The target was an acyl carrier protein from Planctomycetota.

Target sequence: MPSRDEIFEKVKSALVDALGVDEEDVAPAATMVGDLGAESIDFLDIVFRLEKAFGIKISRGELFPEDVLSSTEFVTNGKVNAAGIAALKARMPFADLAKFEANPGVQNFANTLTVEDMVRYVQSKLAT

Starting minibinder sequence: SDADFDDKKELAKLAKKHKLNAPILKKYSKQILAHLKKYRKKVKKKEAEADSEEDKEDAEEFKRRFEEEVDYFVEILLKSHIRDQIKEVLNSN

Predicted complex (target, then binder):
């Protein structure tokens, strides 16, 4: 089992390669979308690189839950409702959703996933 | 340019595959073309980085995944368009 720091360095390398950002910008607290500028298509590139780097398989919706965020069942008046929050927590146990819960506008999800969340995701996949 | 021609050719193939009519193409073609441009850049970068046979296999797998993503992106646009049309019908009195 690689250490957290070993995982972080490989995640950083994947993000630098996929997004073209500087290594110094890839801090644990940096948000994937808001700070690093990741778009939907970049997540497929990131996923591919993480799969190869760690020998894991990543499902489409685990890192960007587009189906929840676009659902009228889970989104009311531009805000993710209680059922949607429950769905996000079930889908993404690795993610710290506390800040998003406090202000759950759909557009605010852009600033929810951090580099550290990505590290926690990889840790969870390797532990199983 | 040759890049613009290739993107328009691919857009035409997607329009045929997904049966995109003129109103849909007018509304979404810019988004689809932007997506195709980014897809092509990422595939070309991955192919250019490939040195070994394993790297070439990875590049082909990567290409297949982005092709699937482009199809999925078009399907999402179609679902959103149909949803908007249904809302307009339901709001009619």
């Amino acid at each position: 089992m690689p250490s957290r720091d070993e995982i972080f360095e490989k995640v950083k390398s994947a993000l630098v390669d996929a997004l073209g950002v500087d290594e110094e910008d890839v801090a644990p607290a940096a948000t994937m979308v808001g700070d690093l500028g990741a778009e939907s298509i970049d997540f497929l590139d990131i996923v591919f690189r993480l799969e190869k780097a760690f020998g894991i398989k990543i499902s489409r919706g685990e890192l960007f839950p587009e189906d929840v965020l676009s659902s009228t069942e889970f989104v009311t008046n531009g805000k993710v409702n209680a059922a949607g929050i429950a769905a996000l927590k079930a889908r993404m146990p690795f993610a710290d959703l506390a800040k998003f819960e406090a202000n759950p506008g759909v557009q605010n999800f852009a600033n929810t996933l951090t580099v550290e969340d990505m590290v926690r995701y990889v840790q969870s996949k390797l532990a199983t | 340019s040759d890049a613009d021609f290739d993107d328009k050719k691919e857009l035409a193939k997607l329009a045929k595959k997904h049966k995109l009519n003129a109103p849909i193409l007018k509304k979404y073609s810019k988004q689809i073309l932007a997506h195709l441009k980014k897809y092509r850049k990422k595939v070309k970068k991955k192919e250019a980085e490939a040195d070994s046979e394993e790297d070439k296999e990875d590049a082909e797998e990567f290409k297949r995944r982005f092709e699937e993503e482009v199809d999925y992106f078009v399907e999402i646009l179609l679902k959103s368009h149909i949803r908007d049309q249904i809302k307009e019908v339901l709001n009619s009195n």

All structures were predicted, and every binding outcome was computed from them rather than measured.

## Trial 1: binder positions 49 and 58

Lysine in place of Glu49, with glutamate in place of Asp58, was expected to come out behind the starting design, which served as the reference. Binder Asp58 had rested against target Phe48 and formed a salt bridge with target Lys52, while binder Glu49 had only grazed target Arg49. The variant could not be placed reliably on the target. A positive charge near that arginine may have been unfavorable, but neither change was tested alone.

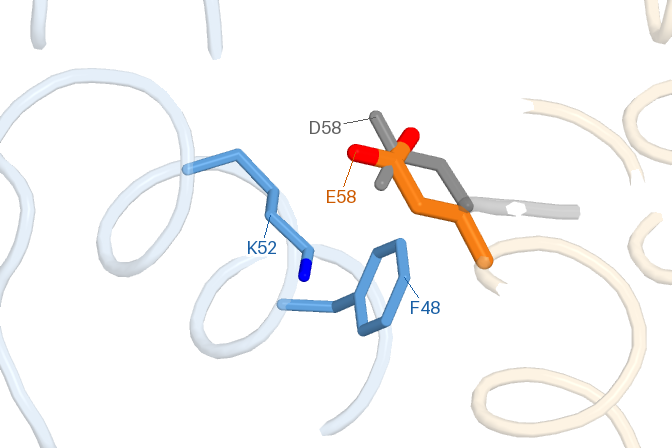
Glutamate (orange) in place of binder Asp58 (gray), with target Phe48 and Lys52 (blue). Here and below, any dashes link polar atoms that lie close in one sampled model; the discussion ignores those that don't recur across predictions.

## Trial 2: binder positions 35 and 66

Against the reference, lysine in place of His35 and methionine in place of Phe66 were predicted to leave binding about the same. Position 35 traded packing against target Ile41 for a hydrogen bond to target Ser40. The methionine, nonpolar like the ring it replaced, maintained contact with target Ile41 and Leu44. The pair was not adopted.

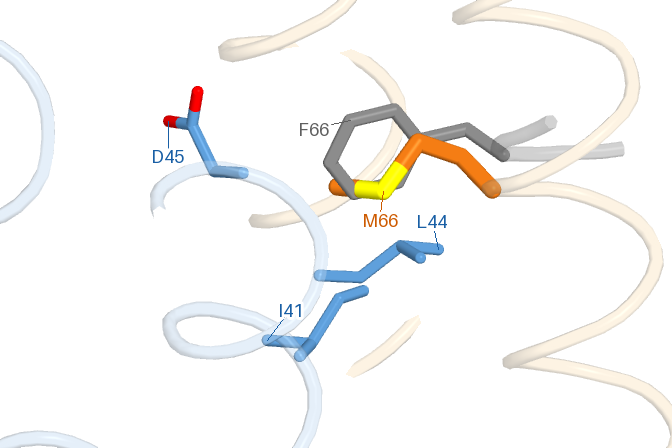
Methionine in place of binder Phe66, with target Ile41, Leu44 and Asp45.

## Trial 3: binder position 42

Methionine in place of Lys42 was modelled as a probable impairment. The lysine had formed salt bridges with target Asp42 and Asp45 and a hydrogen bond to the backbone of target Ala18. Methionine has a similar shape but no charged amino group, and the variant found no dependable binding position. This suggested that the acidic site needed the lysine's positive tip.

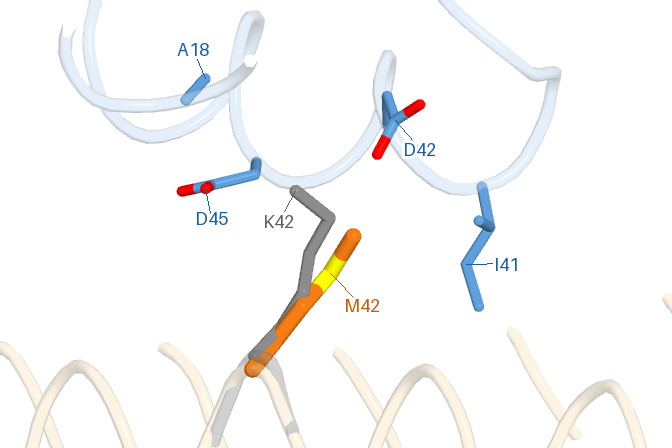
Methionine in place of binder Lys42, with target Ala18, Ile41, Asp42 and Asp45.

## Trial 4: binder positions 35 and 61

Phenylalanine in place of His35, with arginine in place of Glu61, was expected to trail the reference. Position 35 still met target Ile41, and position 61 still met target Phe48, but the salt bridge to target Lys52 disappeared. Reversing the charge beside that lysine was a plausible cause, although the phenylalanine could have contributed.

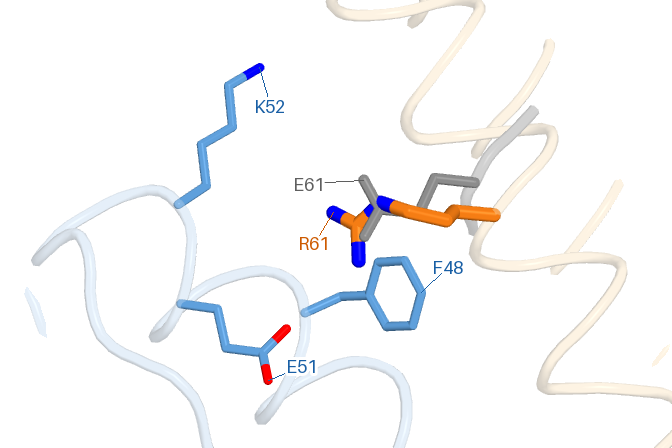
Arginine in place of binder Glu61, with target Phe48, Glu51 and Lys52.

## Trial 5: binder positions 46 and 65

Against the reference, methionine in place of Lys46 and lysine in place of Arg65 were predicted to give a poorer binder. Position 46 stayed on target Phe48 and shed a positive charge near target Arg49. Position 65 kept its salt bridge to target Glu51 but left Phe48. Binder Phe66 also lost target Ile41 and Leu44, which binder Tyr39 and Phe62 respectively picked up. This repacking may have outweighed any relief of repulsion.

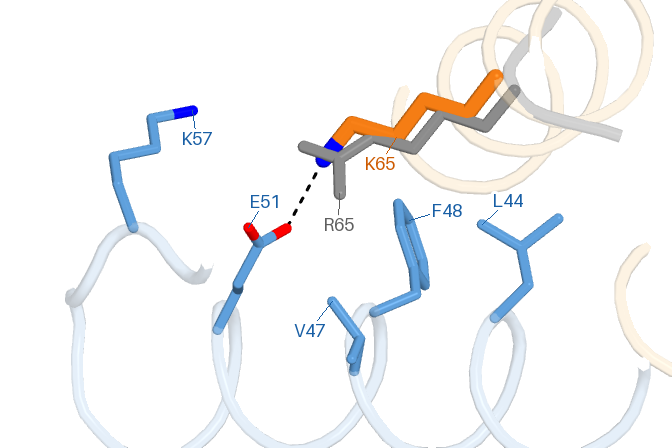
Lysine in place of binder Arg65, with target Leu44, Val47, Phe48, Glu51 and Lys57.

## Trial 6: binder positions 39 and 42

Arginine in place of Tyr39, with tyrosine in place of Lys42, was computed to be a probable setback. Binder Tyr39 had only brushed target Ile41, whereas binder Lys42 had paired with target Asp42 and Asp45. No trustworthy complex emerged, consistent with the earlier removal of that lysine alone.

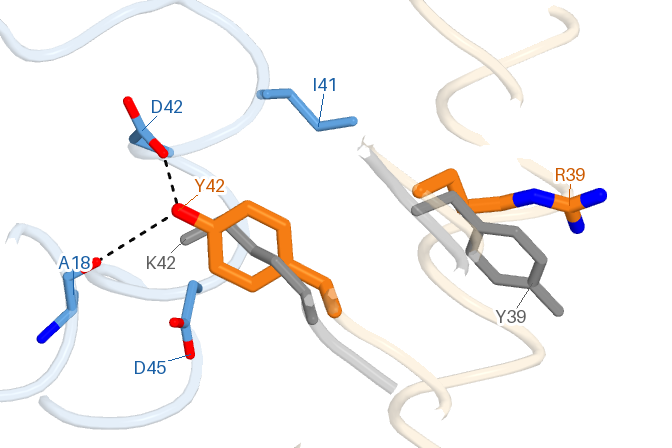
Tyrosine and arginine in place of binder Lys42 and Tyr39, with target Ala18, Ile41, Asp42 and Asp45.

## Trial 7: binder positions 62 and 65

Histidine in place of Phe62, with asparagine in place of Arg65, was expected to fall far behind the reference. Both original residues had lain against target Phe48, with the phenylalanine also touching target Asp45 and the arginine pairing with target Glu51. The variant's placement was uncertain. The smaller, polar replacements probably sacrificed both nonpolar cover and charge pairing.

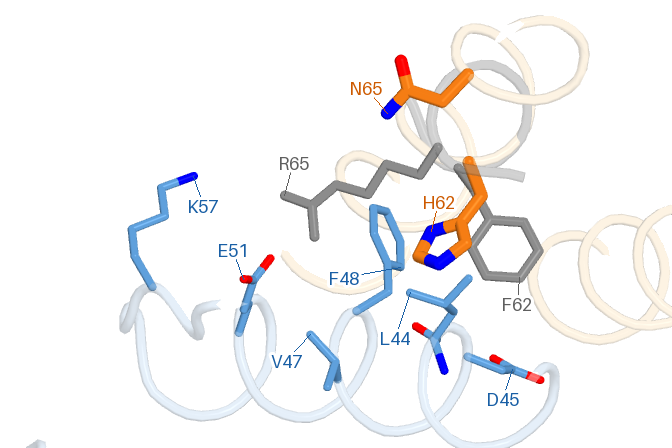
Asparagine and histidine in place of binder Arg65 and Phe62, overlaid on the reference pose, with target residues including Asp45, Phe48 and Glu51.

## Trial 8: binder positions 35 and 69

Against the reference, leucine in place of His35 and phenylalanine in place of Glu69 were predicted to give a better binder. The leucine retained contact with target Ile41. Position 69 gave up a salt bridge to target Arg60 but extended its packing from target Leu44 to Ser40 and Ile41, and binder Lys42 now also touched that isoleucine. Fuller burial of this hydrophobic patch probably repaid the lost charge pair. Both changes entered the reference, their separate contributions unknown.

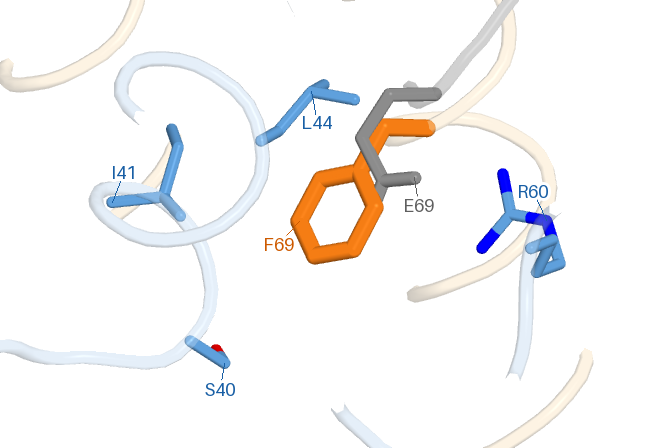
Phenylalanine in place of binder Glu69, with target Ser40, Ile41, Leu44 and Arg60.

## Trial 9: binder positions 35 and 72

Phenylalanine in place of Leu35, with arginine in place of Tyr72, was modelled as probably neutral. Either nonpolar residue at position 35 reached target Ile41. Position 72 moved from target Glu66 to target Arg60, where the new packing came with neighboring positive charges. The reference was retained.

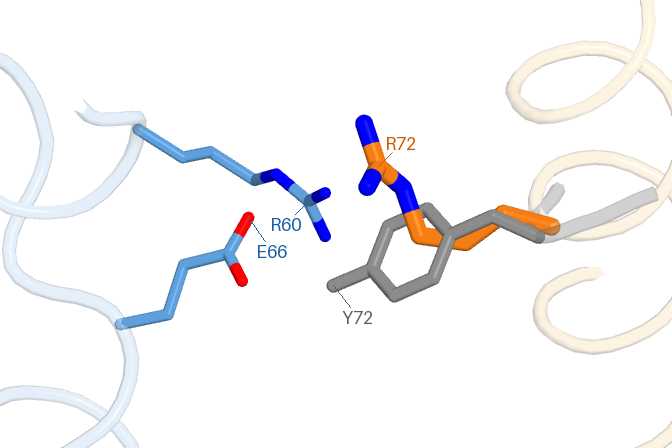
Arginine in place of binder Tyr72, with target Arg60 and Glu66.

## Trial 10: binder position 66

Methionine in place of Phe66 was expected to come out ahead of the reference, and was carried forward. Both side chains touched target Ile41, Leu44 and Asp45, so the contacts did not explain the gain. The same change had been part of a neutral pair in trial 2. The accompanying lysine may have masked a benefit there, or flexible methionine may have fitted better once binder Leu35 and Phe69 were present.

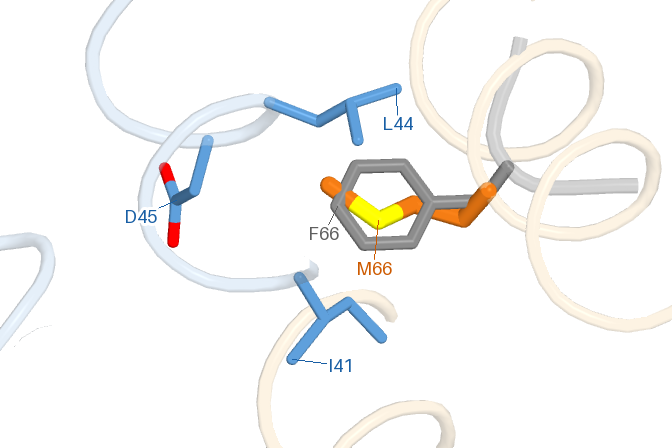
Methionine in place of binder Phe66, with target Ile41, Leu44 and Asp45.

## Trial 11: binder positions 61 and 65

Against the reference, phenylalanine in place of Glu61 and asparagine in place of Arg65 were predicted to give a much poorer binder. The original residues had both touched target Phe48 and formed salt bridges with target Lys52 and Glu51, respectively. Neutral replacements could not supply those pairings, which may explain why no reliable arrangement was found. Both variants carrying binder Asn65 thus fared very poorly, though neither isolated it.

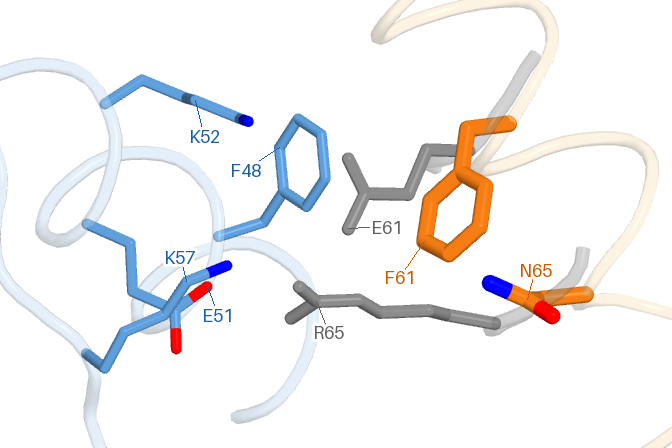
Asparagine and phenylalanine in place of binder Arg65 and Glu61, overlaid on the reference pose, with target Phe48, Glu51, Lys52 and Lys57.

## Trial 12: binder position 58

Isoleucine in place of Asp58 was computed to be a probable impairment. It preserved packing against target Phe48 and Lys52 but could not form the aspartate's salt bridge to the lysine. Negative charge therefore appeared more useful here than added hydrophobic surface.

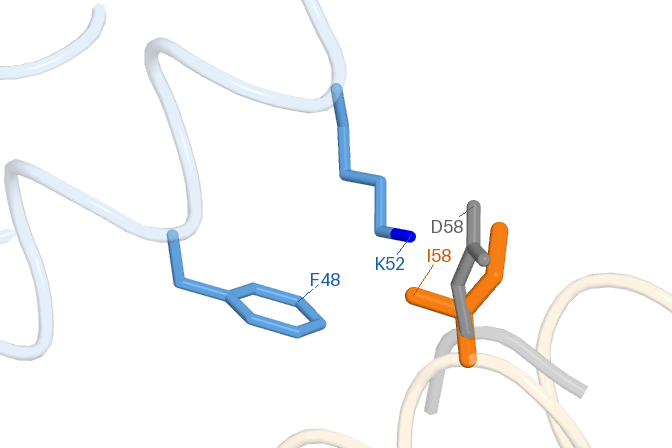
Isoleucine in place of binder Asp58, with target Phe48 and Lys52.

## Trial 13: binder positions 65 and 69

Lysine in place of Arg65, with tyrosine in place of Phe69, was expected to finish about level with the reference. The lysine touched target Phe48 but lacked the salt bridge to target Glu51. The tyrosine preserved the ring's packing and added a hydrogen bond to target Ser40. The loss and gain may have cancelled, or both may have been small. Neither change was kept.

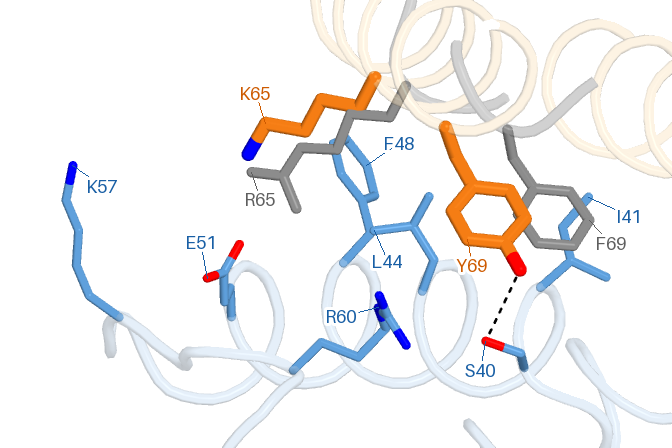
Tyrosine and lysine in place of binder Phe69 and Arg65, with target residues including Ser40, Ile41, Leu44, Phe48 and Glu51.

## Trial 14: binder position 66

Against the reference, histidine in place of Met66 was predicted to weaken binding greatly. The methionine had nestled against target Ile41, Leu44 and Asp45, whereas the variant had no well-defined docking position. Since phenylalanine had also been accommodated here, the likely problem was burying histidine's polar ring nitrogens against a largely nonpolar surface.

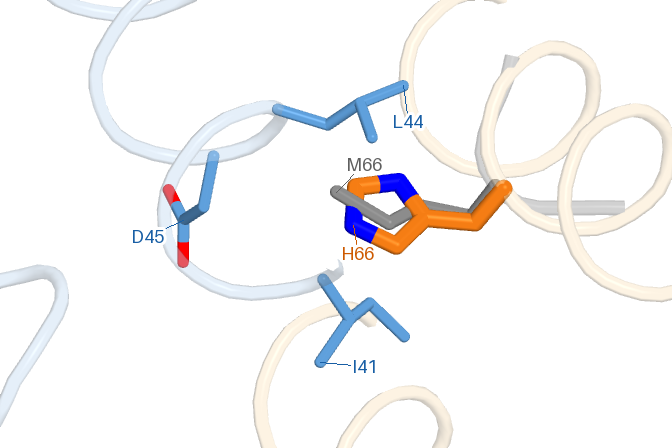
Histidine in place of binder Met66, overlaid on the reference pose, with target Ile41, Leu44 and Asp45.

## Trial 15: binder positions 46 and 67

Valine in place of Lys46, with lysine in place of Glu67, was modelled as a probable improvement. The valine stayed against target Phe48 while removing a positive charge near target Arg49. Position 67 had no consistent target contact in either form. Binder Asp55 gained a salt bridge to target Lys52 as binder Glu61 lost its own, and binder Glu61 and Arg65 both left target Phe48. Reduced repulsion was a plausible explanation, but the changes were not separated, and trial 5 had removed the same charge without a net benefit. Both changes joined the reference.

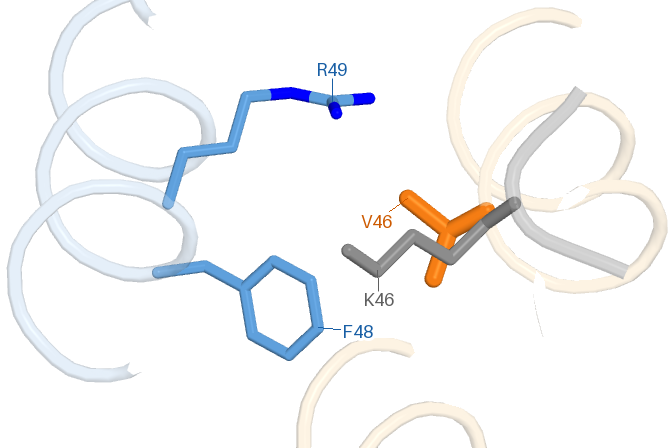
Valine in place of binder Lys46, with target Phe48 and Arg49.

## Trial 16: binder positions 46 and 49

Glutamate in place of Val46, with methionine in place of Glu49, was expected to come out behind the reference. The salt bridge to target Arg49 passed from binder position 49 to 46, which stopped packing against target Phe48. The methionine removed a negative charge near target Asp17 but made no lasting contact. Binder Asp55 lost target Lys52, although binder Glu61 and Arg65 returned to target Phe48. Relocating the charge apparently cost more than it recovered.

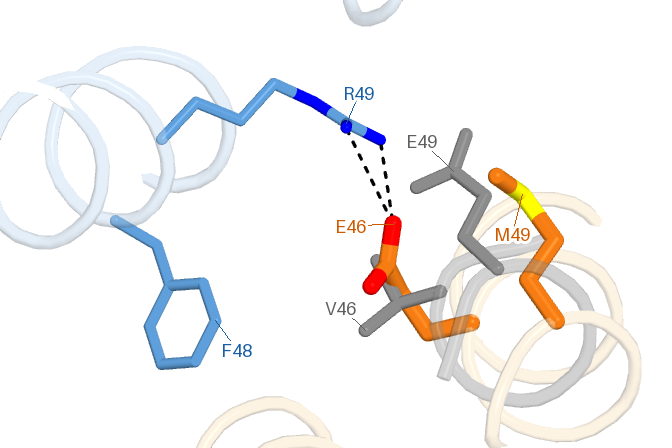
Glutamate and methionine in place of binder Val46 and Glu49, with target Phe48 and Arg49.

## Trial 17: binder positions 38 and 69

Against the reference, leucine in place of Lys38 and methionine in place of Phe69 were predicted to give a weaker binder. The leucine still touched target Ile41 but forfeited salt bridges to target Glu39 and Asp42. The methionine met target Ser40, Ile41 and Leu44, as the ring had. Lost charge pairing was the more visible explanation, though removing the ring may also have mattered.

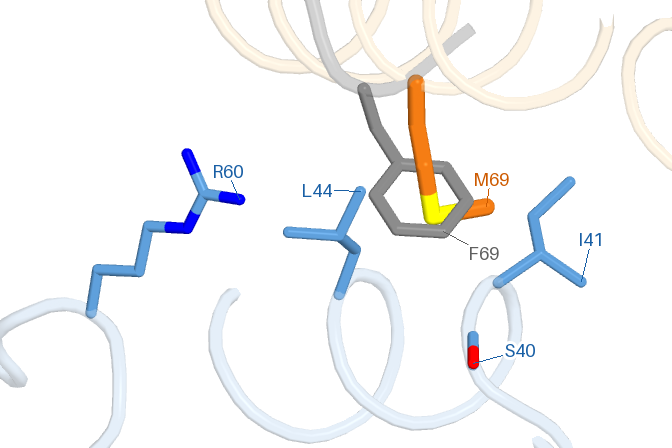
Methionine in place of binder Phe69, with target Ser40, Ile41, Leu44 and Arg60.

## Trial 18: binder position 55

Tyrosine in place of Asp55 was computed to be a probable setback. Packing against target Phe48 and Lys52 replaced the salt bridge to that lysine, and binder Lys45 lost its hydrogen bond to the backbone of target Asp17. As at binder position 58, packing seemed a poor substitute for charge pairing.

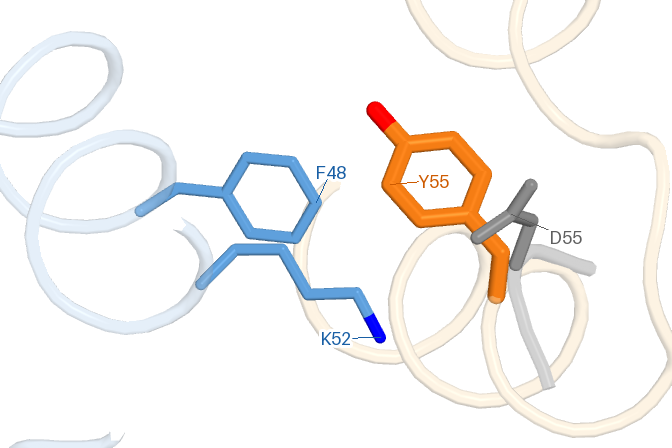
Tyrosine in place of binder Asp55, with target Phe48 and Lys52.

## The best design and what the predictions favored

The best design came from trial 15 and was predicted to bind far better than the start. It carried leucine in place of His35, valine in place of Lys46, methionine in place of Phe66, lysine in place of Glu67 and phenylalanine in place of Glu69.

Final sequence: SDADFDDKKELAKLAKKHKLNAPILKKYSKQILALLKKYRKKVKKVEAEADSEEDKEDAEEFKRRMKEFVDYFVEILLKSHIRDQIKEVLNSN

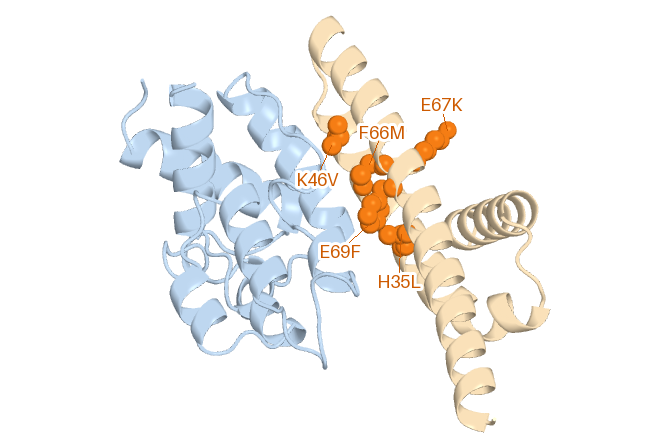
The final complex, with the target pale blue, the binder pale orange and side chains that differ from the start as orange spheres.

The predictions favored a nonpolar center presented by the binder's second and third helices. Binder Leu35, Met66 and Phe69 covered the patch formed by target Ile41 and Leu44, while binder Val46 and Phe62 covered target Phe48. Phenylalanine at binder position 35 and tyrosine at 69 appeared tolerable within paired changes.

Around that center, the predictions favored complementary charges. Binder Lys38 and Lys42 served the acidic cluster of target Glu39, Asp42 and Asp45, binder Arg65 paired with target Glu51, and binder Lys45 donated a hydrogen bond to the backbone of target Asp17. Among the binder's acidic residues, Glu49 met target Arg49, and Asp55 and Asp58 met target Lys52.

The clearest changes to avoid, each tested alone, were polar histidine at binder position 66 and uncharged, more hydrophobic replacements for the salt-bridging residues at 42, 55 and 58. Paired changes also argued against asparagine at 65 and against losing the positive charge at 38.